Side-chain changes in a minibinder against a Nudix hydrolase domain

The target is a Nudix hydrolase domain-containing protein from Actinomycetes.

Target sequence: MSLFDDTVLVLKGYEDQEELREAYLGHLEAHPDGTWKSCHAGHITASALVVDPERGQVLLTLHKKLRMWLQMGGHCEPGDATLAAAALREATEESGIPGLTLLPGGPVRLDRHPIPAPCHWHFDVQYAVVAPPGAVHAISDESLDVRWFGYDEVADVADESVVRLLEATRSRL

Starting binder sequence: RRPRTKEEQHAFDFWRKRLKYMLKNLKGIPGELFDRLDRMIDQAYDNSSKALFEETFNIIIDLLAQQ

All structures and binding outcomes here are computed predictions, not measurements.

1. Q: The binder's His10 hydrogen-bonds to the backbone of target Arg112 and touches Trp121, while its Glu54 lies against target Pro116 and Ala117. Is predicted binding worse after p.His10Trp and p.Glu54Trp? A: Yes, it is worse, so the starting design remains the current lead. Trp10 keeps only the Trp121 contact, and Trp54 only Pro116. A bulky ring may fit poorly at either site, but the two effects cannot be separated.

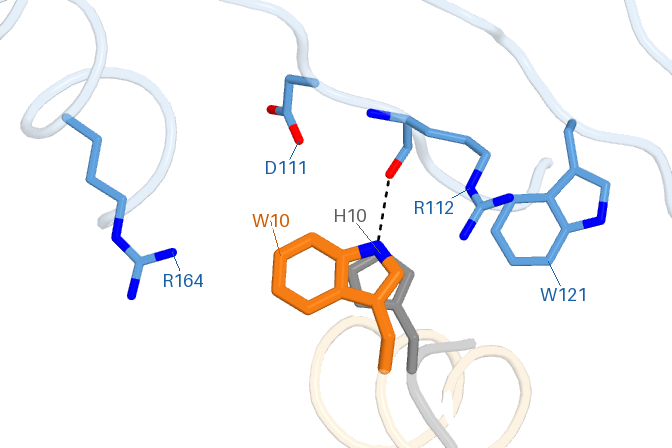
The p.His10Trp change near target Arg112 and Trp121, with the old side chain gray, the new one orange and target residues blue. Here and below, any dashes link polar atoms that lie close in one sampled model; the text follows the consensus of the predictions, so the two can differ.

2. Q: Lys50, in the binder's third helix, rests against target Cys119. Is p.Lys50Val an upgrade or a downgrade? A: Neither; it is a sideways move in predicted binding and is not kept. Val50 has no lasting partner on the target, which suggests that the Cys119 contact is worth little.

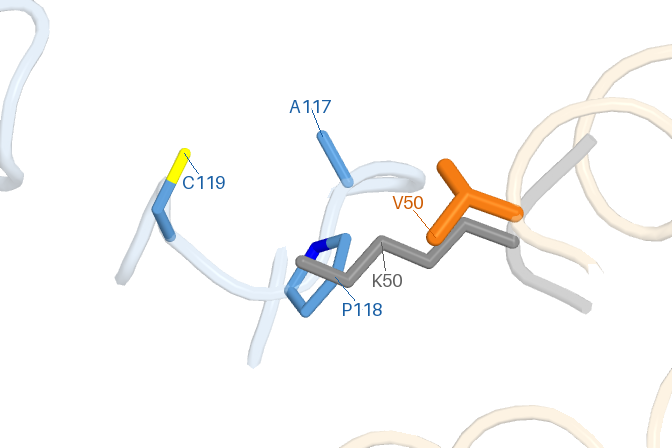
The p.Lys50Val change, with target Ala117, Pro118 and Cys119.

3. Q: In the binder's first helix, Ala11 touches target Pro114 and Trp121. Tyr21 lies against target Met68, Ala158 and Asp159 and hydrogen-bonds to the Val157 backbone. Would p.Ala11Glu with p.Tyr21Phe be a gain or a loss? A: A predicted gain, and this variant becomes the current lead. Both positions keep their packing partners, and binder Met22 now reaches Met68. Phe21 lacks the hydroxyl that bonded to Val157, so that bond appears dispensable, though neither change can take sole credit.

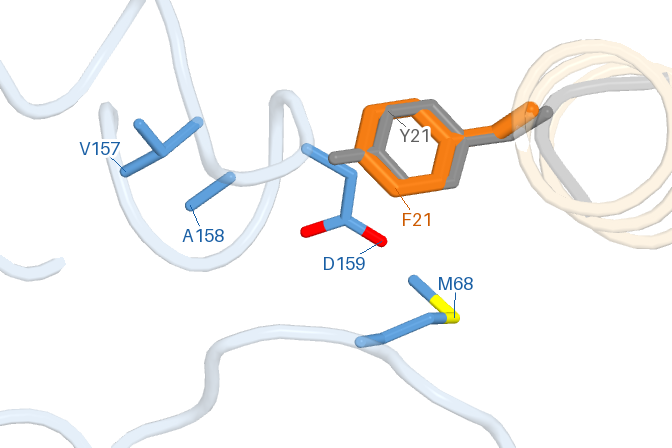
The p.Tyr21Phe change, with target Met68, Val157, Ala158 and Asp159.

4. Q: Binder Phe14, also in the first helix, sits against His113 and Pro114 on a target strand. What would you expect from p.Phe14Trp? A: Expect stronger binding, probably; the change joins the current lead. Trp14 has the same partners, while binder Trp15 loses touch with target Ile115. The larger indole plausibly covers the histidine and proline rings more fully.

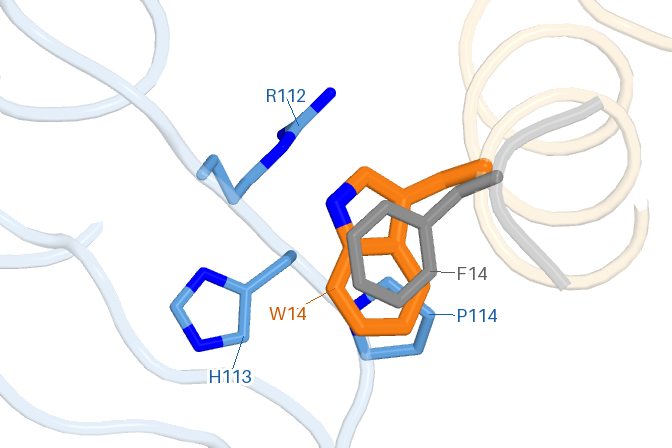
The p.Phe14Trp change, with target Arg112, His113 and Pro114.

5. Q: Binder His10 still bonds to the backbone of target Arg112. How would you rate p.His10Phe: helps, hurts or neutral? A: Neutral in the prediction, so His10 stays. Phe10 gives up the hydrogen bond and leans on target Arg112 and Trp121, while binder Met22 parts from target Met68. The new packing may offset what is lost.

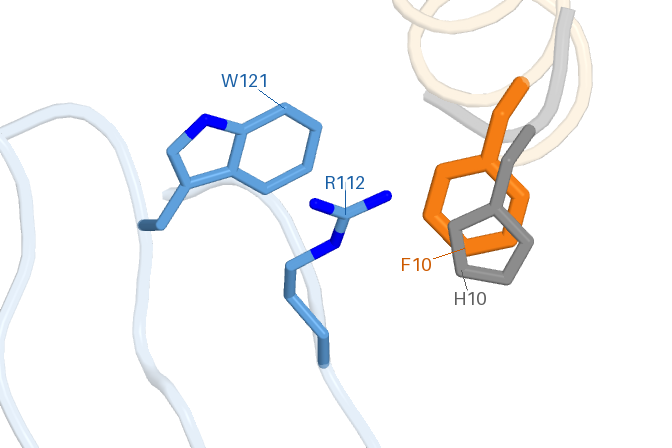
The p.His10Phe change, with target Arg112 and Trp121.

6. Q: Arg18, in the binder's first helix, touches target Met68 and forms a salt bridge with Asp159. What does p.Arg18Lys do to the interaction? A: It loosens the modelled interaction and is dropped. Lys18 keeps both contacts, so they do not explain the result. Arginine's broad, flat guanidinium group may engage the carboxylate better than lysine's single amine.

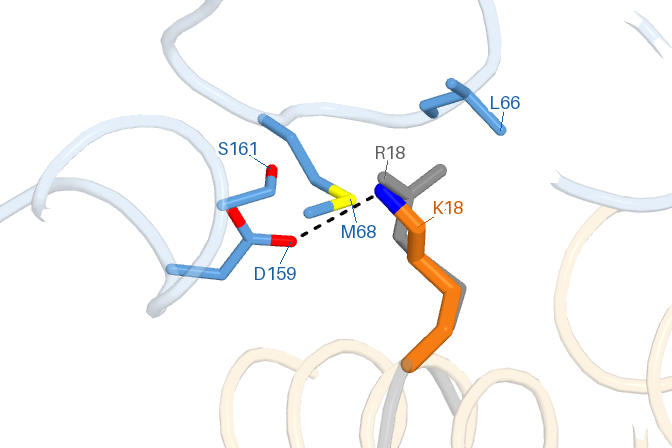
The p.Arg18Lys change, with target Leu66, Met68 and Asp159.

7. Q: Binder Glu11 touches target Pro114 and Trp121 and hydrogen-bonds to His120. Binder Arg18 pairs with target Asp159, and Lys50 grazes target Ile115 and His120. Is predicted binding worse after p.Glu11Lys, p.Arg18Glu and p.Lys50Met? A: Yes, far worse, and the current lead stands. Lys11 loses the hydrogen bond, Met50 finds no steady partner, and binder Met22 leaves target Leu66 and Met68. Glu18 puts a negative charge beside Asp159, making repulsion a likely contributor, though it is not isolated here.

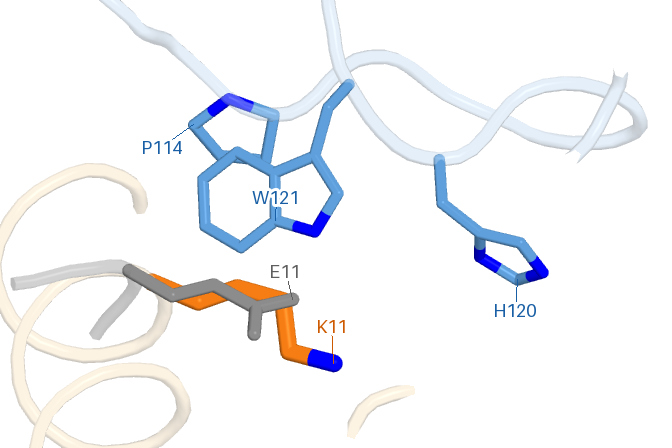
The p.Glu11Lys change, with target Pro114, His120 and Trp121.

8. Q: In the binder's third helix, Ile61 touches target Lys65 and Leu66, and Leu64 meets target Arg67 through packing and a backbone hydrogen bond. Glu11 still bonds to target His120. Is the variant with p.Glu11Ala, p.Ile61Val and p.Leu64Phe an upgrade or a downgrade? A: A predicted upgrade, and all three changes enter the current lead. Ala11 gives up His120 and Val61 gives up Leu66, but Phe64 spans both Leu66 and Arg67, and binder Phe57 gains Lys65. Binder Glu7 loses contact with target Trp121. The ring's wider reach may outweigh these losses, although the changes come together.

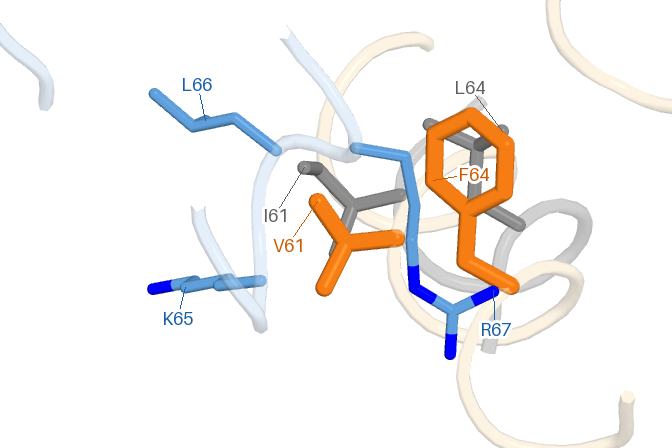
The p.Leu64Phe and p.Ile61Val changes, with target Lys65, Leu66 and Arg67.

9. Q: Binder Phe21 covers target Met68, Ala158 and Asp159. Would p.Phe21Val be a gain or a loss? A: A loss in predicted binding, so Phe21 stays. Val21 reaches only Met68. Elsewhere, binder Trp15 regains target Ile115 and binder His10 loses target Trp121. Valine is probably too short to bridge from Met68 to the loop carrying Ala158 and Asp159.

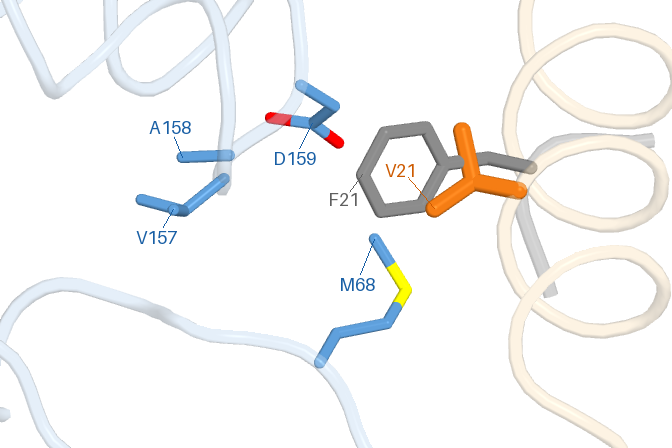
The p.Phe21Val change, with target Met68, Ala158 and Asp159.

10. Q: Binder Trp14 lies on target His113 and Pro114, while the binder's Lys27, in a loop, and Ala51, in the third helix, make no lasting contact. What would you expect from p.Trp14Phe, p.Lys27Glu and p.Ala51Glu? A: Expect weaker binding, likely; none is kept. Phe14 has the same partners, neither glutamate engages the target, and binder Glu54 loses a hydrogen bond to the backbone of target Ala117. This fits the preference for tryptophan in variant 4, though the added negative charge may also matter.

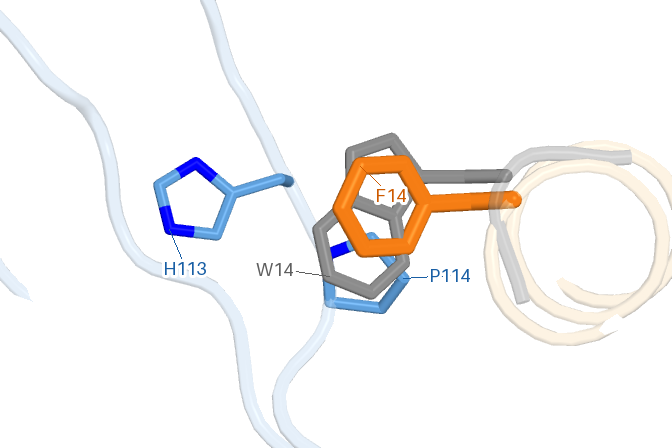
The p.Trp14Phe change, with target His113 and Pro114.

11. Q: Lys17, in the binder's first helix, forms a salt bridge with target Glu160, and Phe64 spans target Leu66 and Arg67. Does combining p.Lys17Thr and p.Phe64Met help, hurt or do neither? A: It hurts predicted binding badly and is dropped. The salt bridge disappears, Met64 holds only Arg67, and binder Asn25 loses its hydrogen bond to the Arg67 backbone. Weakening two separate patches may account for the size of the loss.

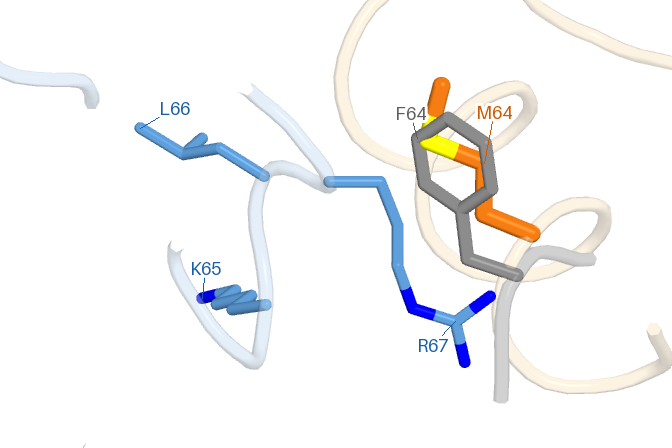
The p.Phe64Met change, with target Lys65, Leu66 and Arg67.

12. Q: Binder Trp14 covers target His113 and Pro114, and binder Phe64 covers target Leu66 and Arg67. What do p.Trp14Phe and p.Phe64Leu do to the interaction? A: They greatly loosen it in the prediction, and the current lead stands. Phe14 keeps its partners, Leu64 misses Leu66, and binder Glu54 again loses its bond to target Ala117. The drop exceeds that of variant 10, which also carries Phe14, suggesting that the ring at 64 makes its own contribution.

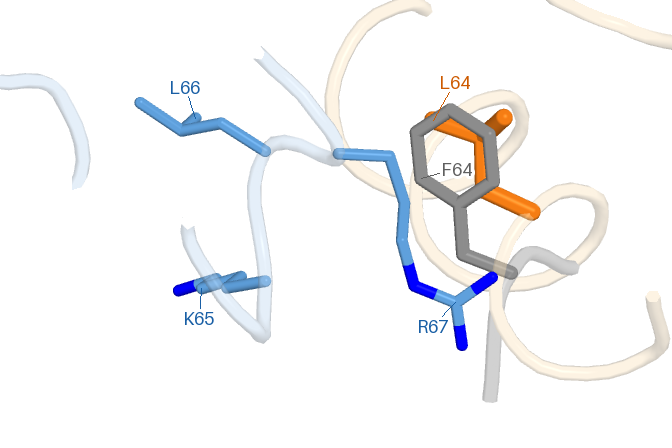
The p.Phe64Leu change, with target Lys65, Leu66 and Arg67.

13. Q: The binder's Glu7 and Lys17 form salt bridges with target Arg112 and Glu160, respectively, and its Phe21 touches target Met68, Ala158 and Asp159. Is predicted binding worse after p.Glu7Asp, p.Lys17Ile and p.Phe21His? A: Yes, and the variant is set aside. Asp7 keeps its bridge and adds target Trp121, His21 retains its partners, and Ile17 only brushes Glu160. The missing charge pair or the more polar ring at 21 could be responsible.

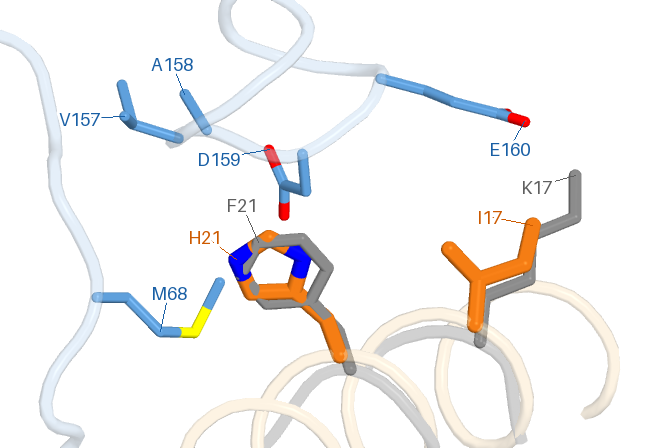
The p.Phe21His and p.Lys17Ile changes, with target Met68, Ala158, Asp159 and Glu160.

14. Q: Binder His10 bonds to the backbone of target Arg112 and touches Trp121. Is p.His10Gln an upgrade or a downgrade? A: Neither; computed binding is about the same, and His10 stays. Gln10 hydrogen-bonds to Arg112 but leaves Trp121. Together with variant 5, this suggests that either a polar contact or ring packing serves here.

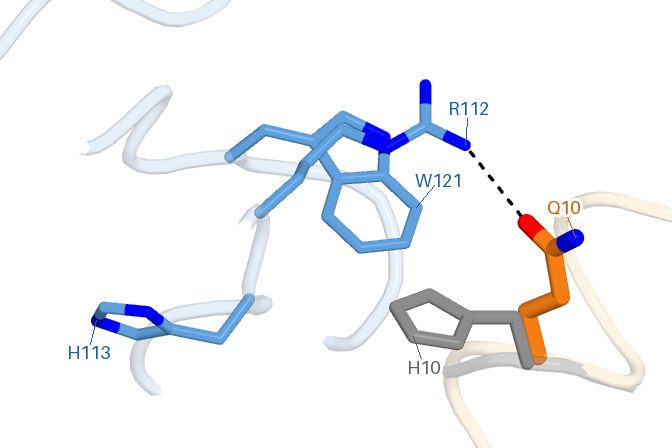
The p.His10Gln change, with target Arg112, His113 and Trp121.

15. Q: Binder Arg18 lies against target Met68 and pairs with Asp159. Would p.Arg18Asp be a gain or a loss? A: A large predicted loss, so Arg18 stays. The binder can no longer be placed reliably on the target, leaving no contacts to read. A short acidic side chain probably replaces attraction to Asp159 with repulsion, echoing variant 7.

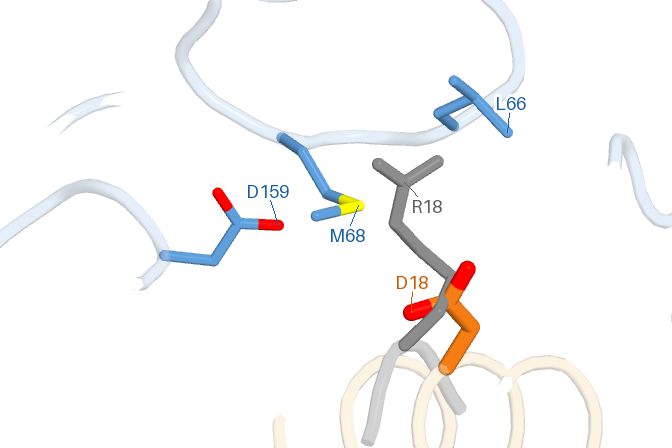
The p.Arg18Asp change, with target Leu66, Met68 and Asp159.

16. Q: The binder's Lys6 and Arg18 form salt bridges with target Glu19 and Asp159, respectively. Its Glu54 touches target Pro116 and bonds to the Ala117 backbone. What would you expect from p.Lys6Phe, p.Arg18Gln and p.Glu54Val? A: Expect much weaker binding; the current lead is retained. No trustworthy bound arrangement emerges. Neutral side chains cannot form either salt bridge, and valine's cannot hydrogen-bond, so several losses may add up.

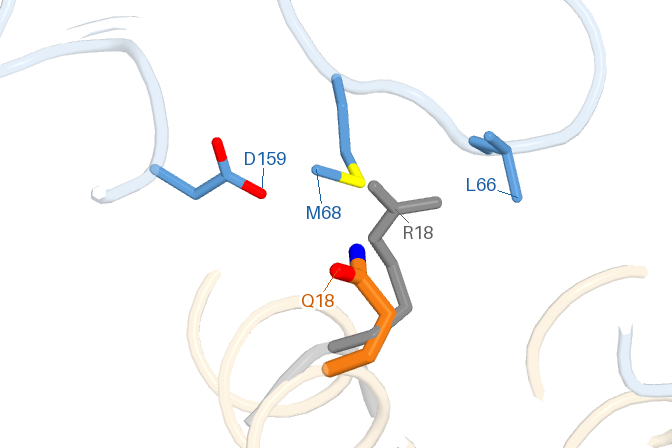
The p.Arg18Gln change, with target Leu66, Met68 and Asp159.

17. Q: Binder Lys50 only skims target Ile115, Cys119 and His120. How would you rate p.Lys50Leu: helps, hurts or neutral? A: Neutral for predicted binding, and it is not adopted. Like valine before it, Leu50 makes no persistent contact. The position probably lies too near the rim for these hydrophobic side chains to be buried.

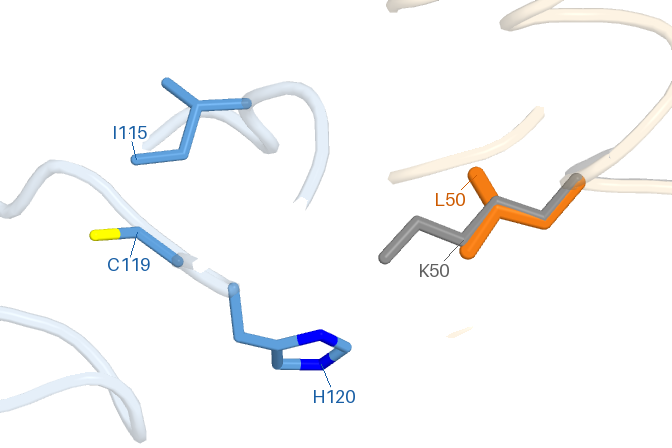
The p.Lys50Leu change, with target Ile115, Cys119 and His120.

18. Q: Binder Trp14 rests on target His113 and Pro114, and binder Phe21 on target Met68, Ala158 and Asp159. What do p.Trp14Gln and p.Phe21Asn do to the interaction? A: They sharply loosen the modelled interaction and are discarded. The binder's placement is too uncertain to assign contacts. Smaller polar amides presumably cannot replace the broad surfaces of two aromatic side chains, though each change's share is unknown.

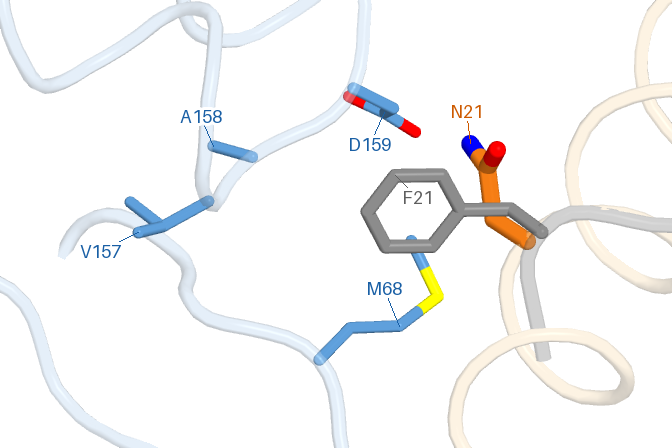
The p.Phe21Asn change, with target Met68, Ala158 and Asp159.

19. Q: Binder Phe64 lies across target Leu66 and Arg67, with a backbone hydrogen bond to the latter. Is predicted binding worse after p.Phe64Asp? A: Yes, far worse, so Phe64 stays. The prediction yields no dependable complex. Although an acid might seem a natural partner for Arg67, this patch appears to favor a large nonpolar surface, and burying a carboxylate beside Leu66 would likely be costly.

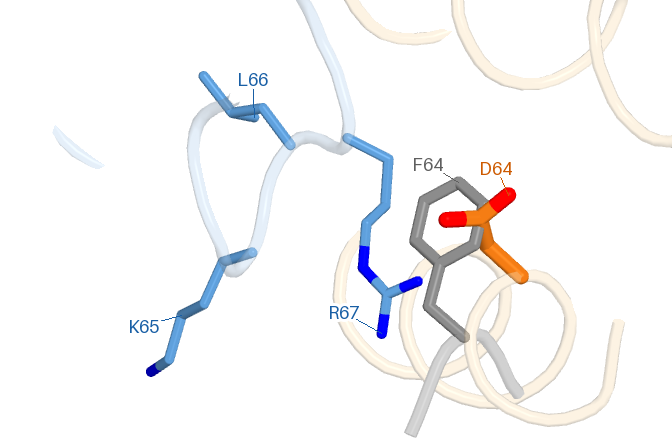
The p.Phe64Asp change, with target Lys65, Leu66 and Arg67.

The best design overall is variant 8, with a confidently modelled interface and far better predicted binding than the start. It carries p.Phe14Trp, p.Tyr21Phe, p.Ile61Val and p.Leu64Phe, with position 11 back at its original alanine.

Final binder sequence: RRPRTKEEQHAFDWWRKRLKFMLKNLKGIPGELFDRLDRMIDQAYDNSSKALFEETFNIIVDLFAQQ

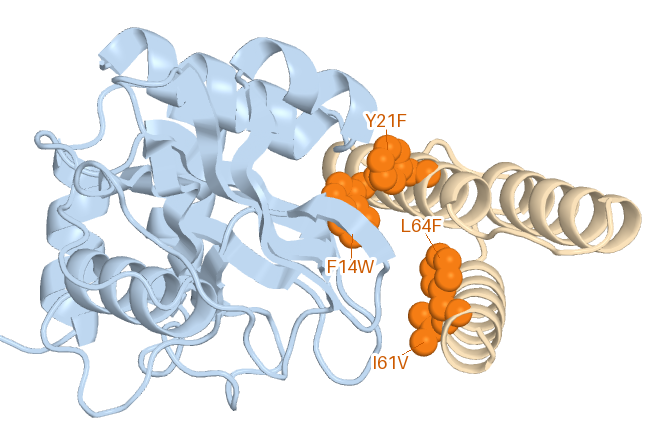
The final complex, with the target pale blue, the binder pale orange and side chains that differ from the start as orange spheres.

The predictions favor a binder with large aromatic side chains at three positions: tryptophan at 14 over target His113 and Pro114, phenylalanine at 21 across target Met68, Ala158 and Asp159, and phenylalanine at 64 against target Leu66 and Arg67. The binder's Ala11, Trp15, Met22, Phe57 and Val61 supply the surrounding nonpolar contacts, though none is varied alone.

They also favor arginine at binder position 18, facing target Asp159, where even lysine falls short. The binder's Lys17, opposite target Glu160, Lys6, opposite target Glu19, and Glu54, beside target Pro116 and Ala117, look worth keeping, but that evidence comes from combined changes. Binder position 10 accepts histidine, phenylalanine or glutamine, and position 50 gains nothing from valine or leucine. For predicted binding, the things to avoid are an acid at 18 or 64, smaller side chains in place of the three aromatics, and the removal of charges that pair with the target's acidic residues.